Engineer: The target is a bacterial PadR family transcriptional regulator: MPKKKTEQGPLTPAVLHILLALSTGERHGYGIMKQVEADSQGKTKMGPGTLYGSMGRMMEAGLIRESDKRVDPGMDDERRIYYELTGAGRAALEAELQRYRGVVAVAEGRTAYGH

The starting design is a 94-residue minibinder: SIPGETPEERRRREEAAFNRALERAYAALWIATEAEYEKKAAEGDPVAEDLKELAEKIDALLGILMTLDDNFKELFALRRELREFEAEYRRLKG

This is the structural model for those sequences.
């Protein structure tokens, strides 16, 4: 049974950064915001509302879900909602990365790049 | 209840569930408010500015809730604020 249709075309910056933030494991919302800021070297700051708006659409699209397990059962972990990539989310991230690799490869092949 | 759970453990579990539910409710209200803002702004309706201001207030308190280290008094205050925001949203939506 098909679960969801895979979205074609480029990801928005918000979607890309959320997928990247979750690529190494589950994170709660604050952790996602901090990782997005770190991965963009401070150039992308995502407010709480924008994060939840984007995550809501990503959950509807089947790219992420709330995590069933917690990394740490301590007090902090009990109070927070954790998110993780689905298989579709991992595939969408990989497809986007391959698209960028392709563009770079074309450019480097045409410019006689030294490396 | 969970077998063998102390009263303190039960309270912590219930507070954690409340915290998560409150965060979901804040997020849901922000999403609804932002959508209504976009709709009213596209229509040229001046209420859009009031909705934008409400969305900003919701956003600020959601941020506090997401980083909360001391949950007791702050959670109850945040729930009270959420109910006020919900009432204002209903008024502005029409």
């Amino acid at each position: 049974m098909p679960k969801k249709k895979t979205e074609q075309g480029p990801l928005t910056p918000a979607v890309l950064h959320i997928l990247l933030a979750l690529s190494t494991g589950e994170r709660h919302g604050y952790g996602i915001m901090k990782q997005v800021e770190a991965d963009s070297q401070g150039k992308t700051k995502m407010g709480p509302g924008t994060l939840y708006g984007s995550m809501g659409r990503m959950m509807e699209a089947g790219l992420i879900r709330e995590s069933d397990k917690r990394v740490d059962p301590g007090m902090d972990d009990e109070r927070r909602i954790y998110y993780e990539l689905t298989g579709a989310g991992r595939a969408a991230l990989e497809a986007e990365l391959q698209r960028y690799r392709g563009v770079v490869a074309v450019a480097e092949g045409r410019t006689a790049y030294g490396h | 209840s969970i077998p063998g759970e102390t009263p303190e453990e039960r309270r912590r579990r219930e507070e954690a569930a409340f915290n998560r539910a409150l965060e979901r409710a804040y997020a849901a209200l922000w999403i609804a408010t932002e959508a209504e803002y976009e709709k009213k702004a596209a229509e040229g309706d001046p209420v859009a500015e009031d909705l934008k201001e409400l969305a900003e207030k919701i956003d600020a308190l959601l941020g506090i809730l997401m980083t909360l280290d001391d949950n007791f008094k702050e959670l109850f205050a945040l729930r009270r604020e959420l109910r006020e925001f919900e009432a204002e949203y209903r008024r502005l939506k029409g």

How does it sit on the target?

Analyst: Every structure and outcome here is a computed prediction, with no measurements behind it. On the binder's first helix, Ala16, Asn19 and Arg20 meet the target loop from Glu78 to Ile81. Binder Glu23 hydrogen-bonds to target Tyr52, and binder Arg24 forms a salt bridge with target Glu66. The binder's Ala27, Trp30 and Ile31 follow the target helix from Gly49 to Gly53.

On the binder's second helix, Asp59 and Leu62 lie against target Pro48, and Thr67 against target Tyr30. Binder Met66 nestles among the target's Gly29, Met33, Pro48 and Tyr52. This design is our first reference.

Engineer: What's the likely effect of the binder replacements R20F, R24H, D59Q and G63K?

Analyst: Likely a large loss in binding. No reliable pose emerges. Losing the arginines that engage target Glu78 and Glu66 may contribute, but the four replacements can't be separated.

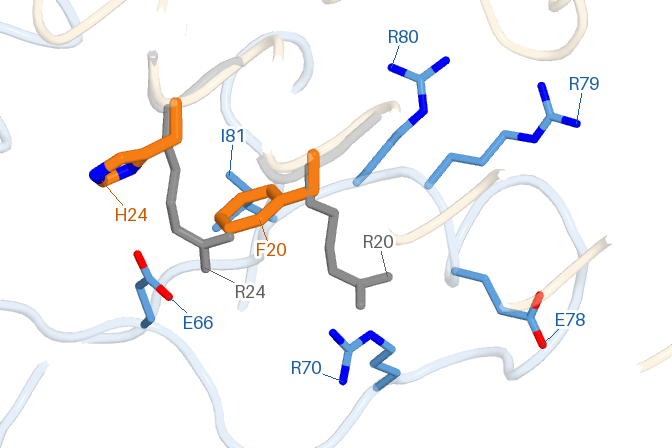
R20F and R24H overlaid on the reference pose, with old side chains gray, new ones orange, and target residues, including Glu66 and Glu78, blue. In every panel, a dashed line is a polar contact in that particular model; only those that persist from model to model count as bonds in the text.

Engineer: Does the D69S design gain or lose affinity?

Analyst: It gains predicted affinity and becomes the reference. In the binder's loop, Asp69 has no consistent target contact, while serine grazes target Arg79 and Arg80. A smaller side chain may fit better, though such faint contacts explain little.

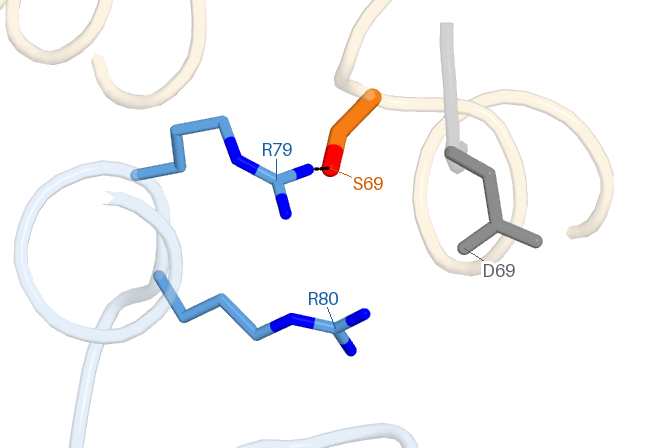
D69S near target Arg79 and Arg80, with the old binder laid onto the new pose.

Engineer: How do A27M, M66I, T67F and S69W affect recognition of the target?

Analyst: Predicted recognition suffers badly, leaving no dependable pose. Three positions grow bulkier, and branched isoleucine replaces the flexible, well-surrounded binder Met66. Crowding is plausible, but no single replacement can be blamed.

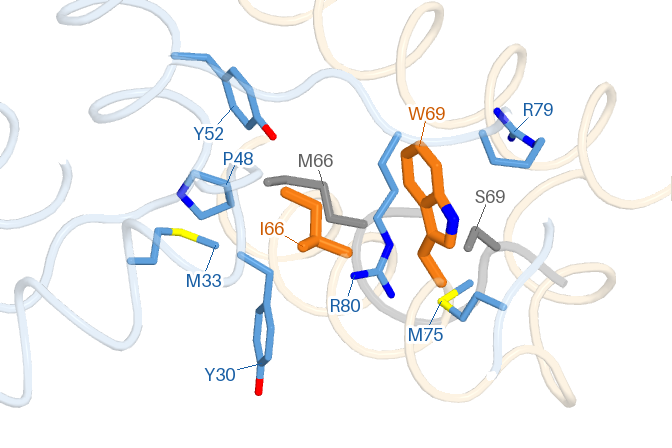
M66I and S69W with target Tyr30, Met33, Pro48, Tyr52 and Arg80.

Engineer: Is binding gained or reduced with T67V?

Analyst: Reduced, in the prediction. Both side chains rest on target Tyr30, and binder Met66 now reaches that ring too. Valine trades threonine's hydroxyl for a methyl, but the contacts don't explain the loss.

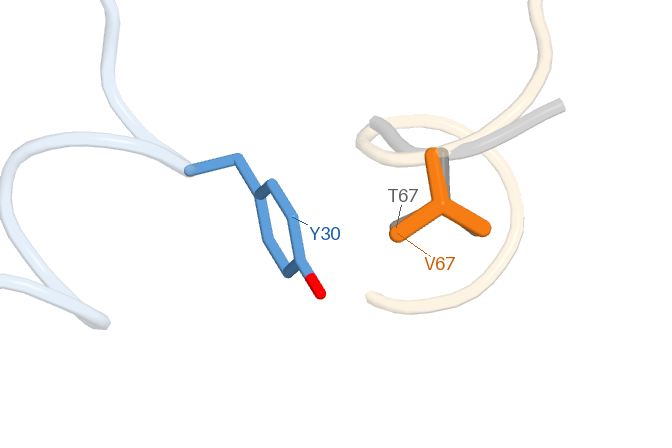
T67V beside target Tyr30.

Engineer: Is this binder improved by R12E, E34K, G63P and S69D?

Analyst: It appears not; predicted binding worsens sharply, and the placement becomes uncertain. The original residues touch the target lightly at most. However, proline may disrupt the binder's second helix, and S69D undoes the earlier favorable replacement.

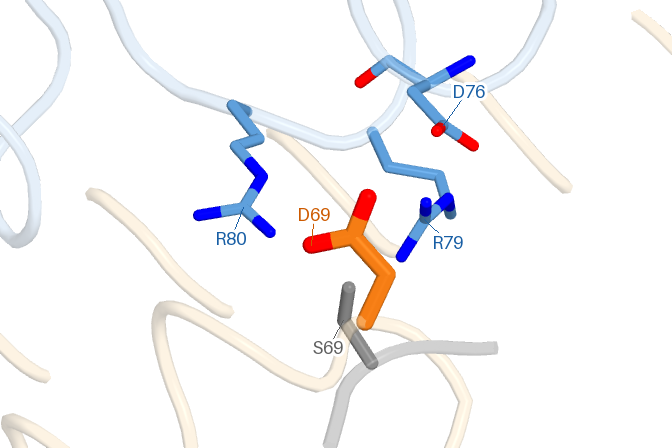
S69D overlaid on the reference pose near target Asp76, Arg79 and Arg80.

Engineer: What's the likely effect of A16L, I31T, D59E and D70S?

Analyst: Likely a large loss in binding, with no clear pose. Binder Asp59 hydrogen-bonds to the backbone of target Gly49, and glutamate might overshoot it. Leucine might also crowd target Glu78 and Arg79, where alanine fits.

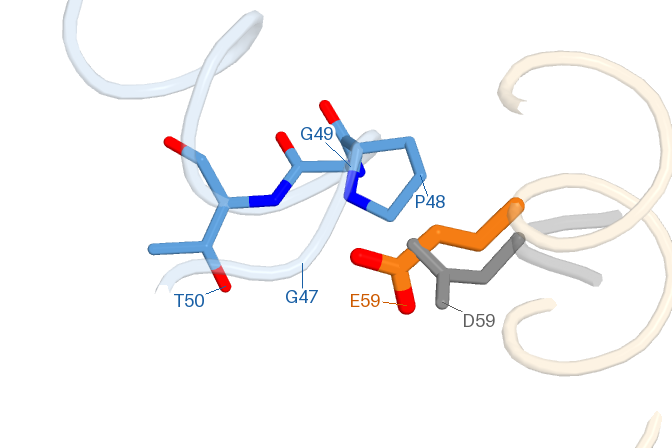
D59E overlaid on the reference pose beside target Gly47 through Thr50.

Engineer: Does the design with N19Q, G63L, F72K and Y89F gain or lose affinity?

Analyst: It gains predicted affinity, so all four join D69S in the reference. Binder Gly63 only brushes target Pro48, whereas leucine lies against both Pro48 and Tyr30. Binder Gln19 keeps asparagine's contact with target Arg79, and binder Leu62 loses target Tyr52. Positions 72 and 89, on the binder's third helix, make no lasting target contact before or after. Leucine's added hydrophobic packing is a plausible reason, but it isn't isolated.

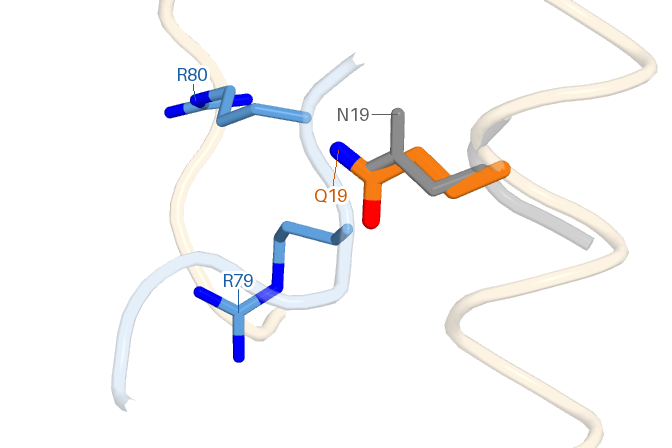
N19Q beside target Arg79 and Arg80.

Engineer: Could you help me understand how R12K, A16L, D59E and L62M affect recognition?

Analyst: Modelled recognition suffers greatly, and the binder can't be placed reliably. A16L and D59E again appear together in a large loss, suggesting limited room at one or both sites, though neither is tried alone.

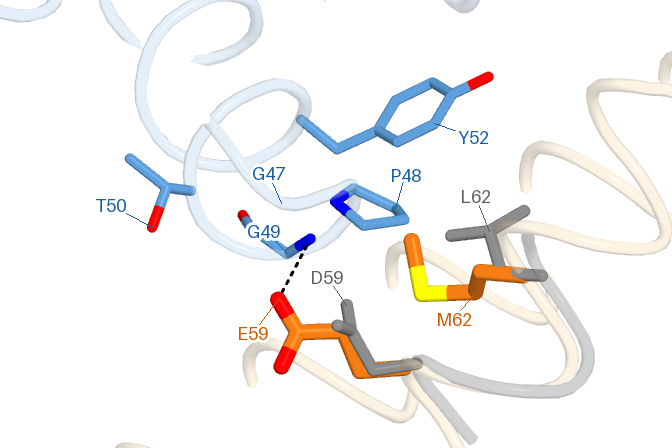
D59E and L62M with target Pro48, Gly49 and Tyr52.

Engineer: Is binding gained or reduced with A27M, L54I, S69P and D70L?

Analyst: Predicted binding is greatly reduced, without a settled pose. Methionine may be too large where binder Ala27 meets target Tyr52. In the binder's loop, proline restricts the backbone and D70L removes a negative charge beside target Arg79. Any of these could matter.

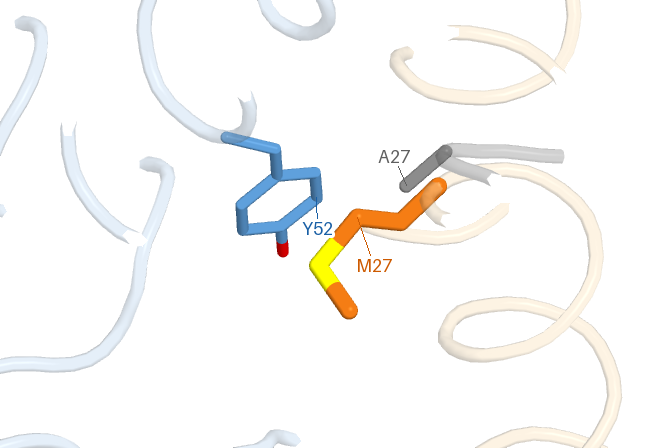
A27M beside target Tyr52.

Engineer: Is this binder improved by W30Q?

Analyst: It appears not; computed binding worsens. Tryptophan covers target Gly49 and Thr50, while glutamine reaches only Gly49. Binder Ile31 and Leu62 pick up target Tyr52, but binder Met66 loses its backbone hydrogen bond to target Arg80. A broad ring probably suits the flat surface that glycine leaves exposed.

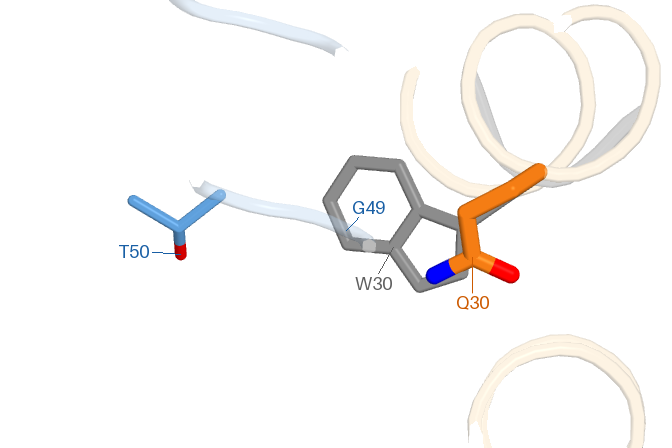
W30Q with target Gly49 and Thr50.

Engineer: What's the likely effect of R12E, E23P, R24E and L68Q?

Analyst: Likely a large loss in binding. No trustworthy pose remains. Proline removes the hydrogen bond to target Tyr52 and may bend the binder's helix, while R24E puts a like charge opposite target Glu66. Their separate costs are unknown.

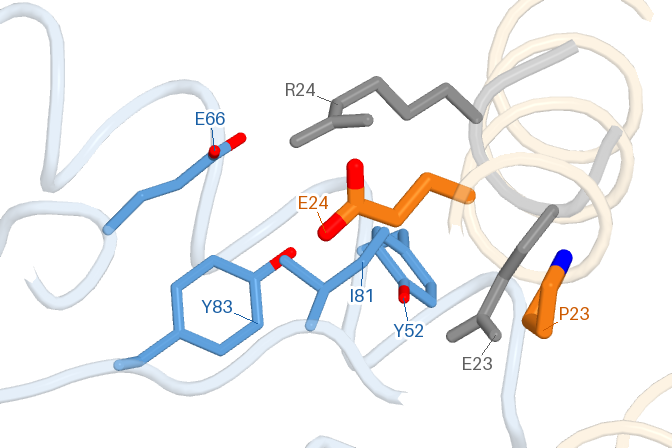
R24E and E23P overlaid on the reference pose near target Tyr52, Glu66 and Ile81.

Engineer: Does T67V gain or lose affinity on the current reference?

Analyst: Predicted affinity is about the same, and the reference keeps threonine. Either residue contacts target Tyr30. Binder Leu63 now also meets that ring and might cushion a previously costly replacement, though the contacts don't establish this.

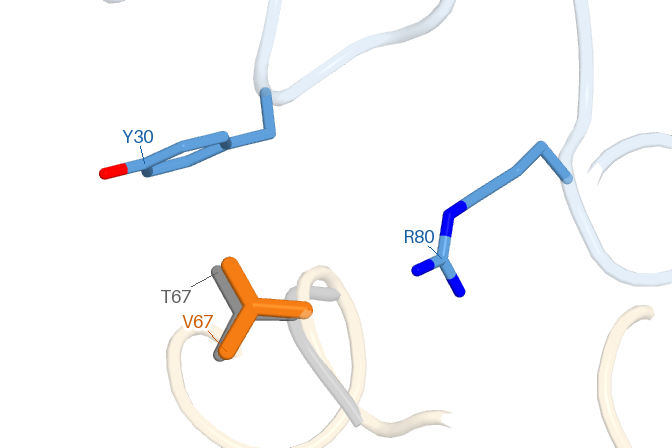
T67V with target Tyr30 and Arg80.

Engineer: How does A27V affect recognition?

Analyst: Predicted recognition suffers severely. Valine contacts target Tyr52 as alanine does, and binder Leu62 also gains that contact, so lost contacts aren't the explanation. Valine's branched side chain may fit poorly against the ring, and it is less favorable in a helix.

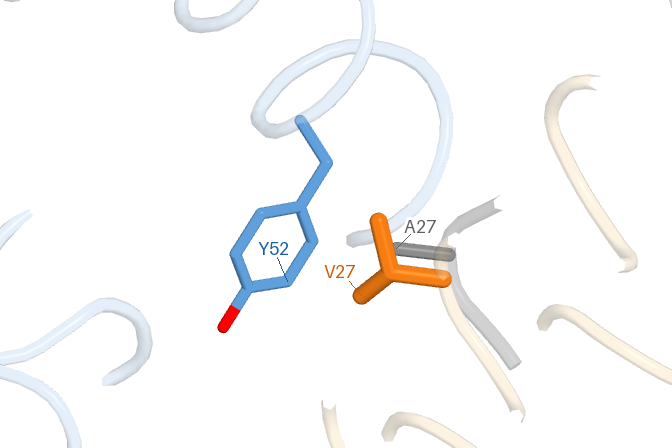
A27V beside target Tyr52.

Engineer: Is binding gained or reduced with E23W?

Analyst: Greatly reduced, by prediction, with no convincing pose. Glutamate lies against target Tyr52 and Ile81 and hydrogen-bonds to the tyrosine. Tryptophan lacks its acceptor oxygens and probably needs too much room.

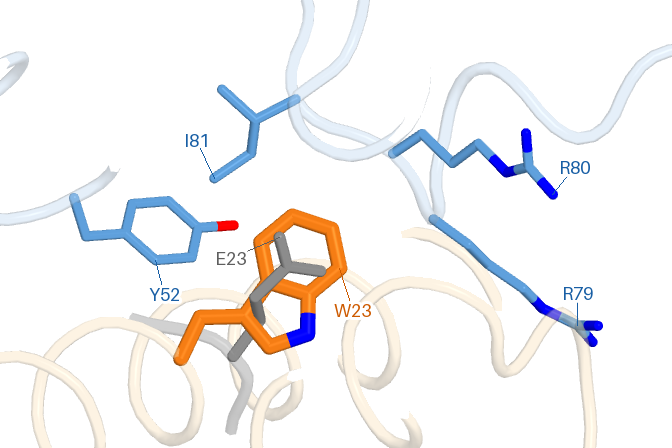
E23W with target Tyr52 and Arg79 through Ile81.

Engineer: Is this binder improved by A16D, R20A, E23S and L68V?

Analyst: It appears not; expected binding is far worse and the pose unresolved. Shortening binder Arg20 and Glu23 probably strips contacts from the target's loop and Tyr52, while the new aspartate may repel target Glu78.

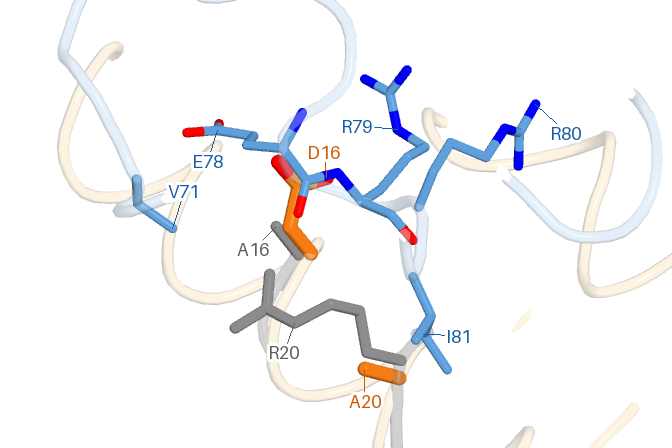
R20A and A16D overlaid on the reference pose near target Glu78 through Ile81.

Engineer: What's the likely effect of R12K?

Analyst: Likely no real change in predicted binding, so arginine stays. Both residues are positive and only skim target Glu78, consistent with a peripheral position.

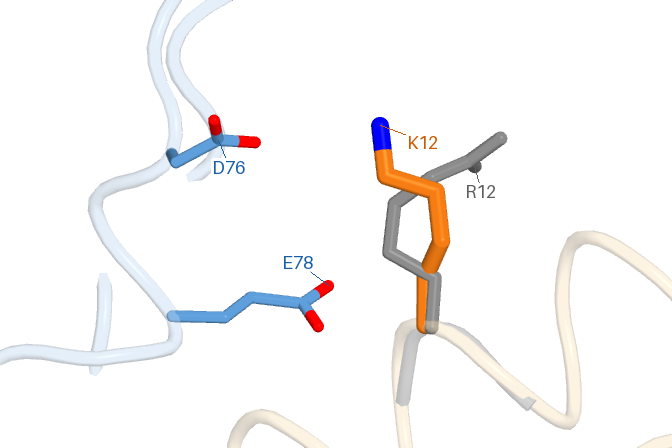
R12K near target Asp76 and Glu78.

Engineer: Does the design with R13K, Q19P, R20Q and L62M gain or lose affinity?

Analyst: It loses predicted affinity. Binder Pro19 still meets target Arg79, binder Gln20 hydrogen-bonds to the backbone of target Arg80 as well as Glu78, and binder Met62 adds target Tyr52. However, binder position 13 loses its faint touch on target Glu78, and binder Trp30 slips off target Thr50. Helix strain from proline, or the lost charge at position 20, may outweigh the additions.

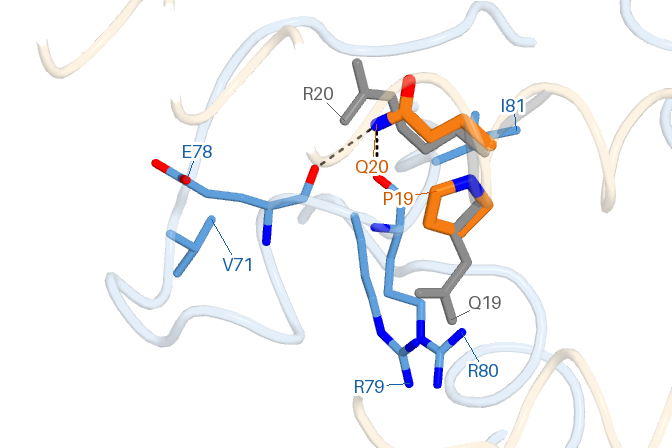
R20Q and Q19P with target Glu78 through Ile81.

Engineer: How does S69Y affect recognition?

Analyst: Modelled recognition suffers greatly, and no reliable placement remains. Serine only grazes target Arg80, so a large ring may crowd the site or distort the binder's loop, whose Leu68 backbone hydrogen-bonds to that arginine.

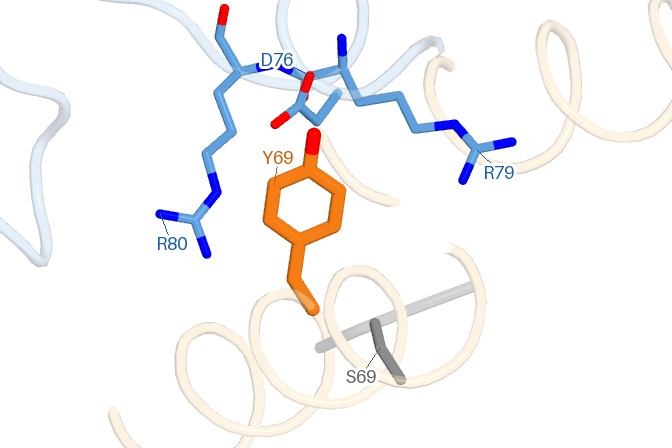
S69Y near target Asp76, Arg79 and Arg80.

Engineer: Which design comes out best overall?

Analyst: The reference carrying N19Q, G63L, D69S, F72K and Y89F. Its interface is confidently modelled, and its predicted binding is far better than the starting design's: SIPGETPEERRRREEAAFQRALERAYAALWIATEAEYEKKAAEGDPVAEDLKELAEKIDALLLILMTLSDNKKELFALRRELREFEAEFRRLKG

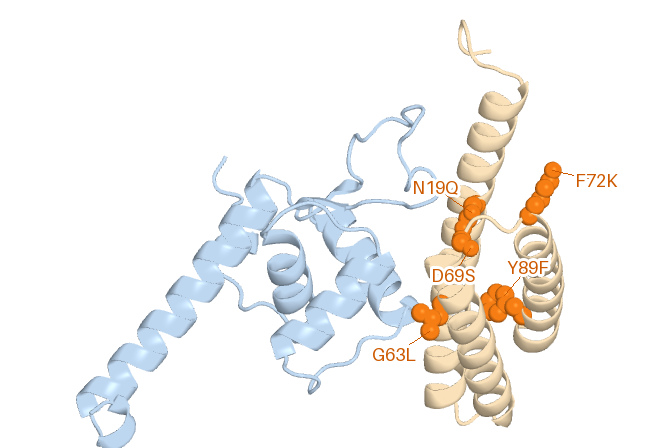
The final complex, with the target pale blue, the binder pale orange, and side chains that differ from the start as orange spheres.

Engineer: What does this target want from a binder?

Analyst: The predictions favor a close fit around target Tyr52, with a small alanine at binder position 27 and a hydrogen-bonding glutamate at 23. They also favor a broad aromatic at binder position 30, over target Gly49 and Thr50, and a small serine at 69. Single replacements support each of these. At binder position 67, threonine matches or beats valine.

Other preferences rest on contacts and grouped replacements. The binder's hydrophobic Leu62, Leu63 and Met66 cover the patch around target Pro48 and Tyr30. Binder Arg20 engages the target loop, binder Arg24 pairs with target Glu66, and the short binder Asp59 reaches the backbone of target Gly49.

The predictions disfavor extra bulk at binder positions 23, 27 and 69 and, less certainly, prolines within the helices or negative charges facing target Glu66 and Glu78.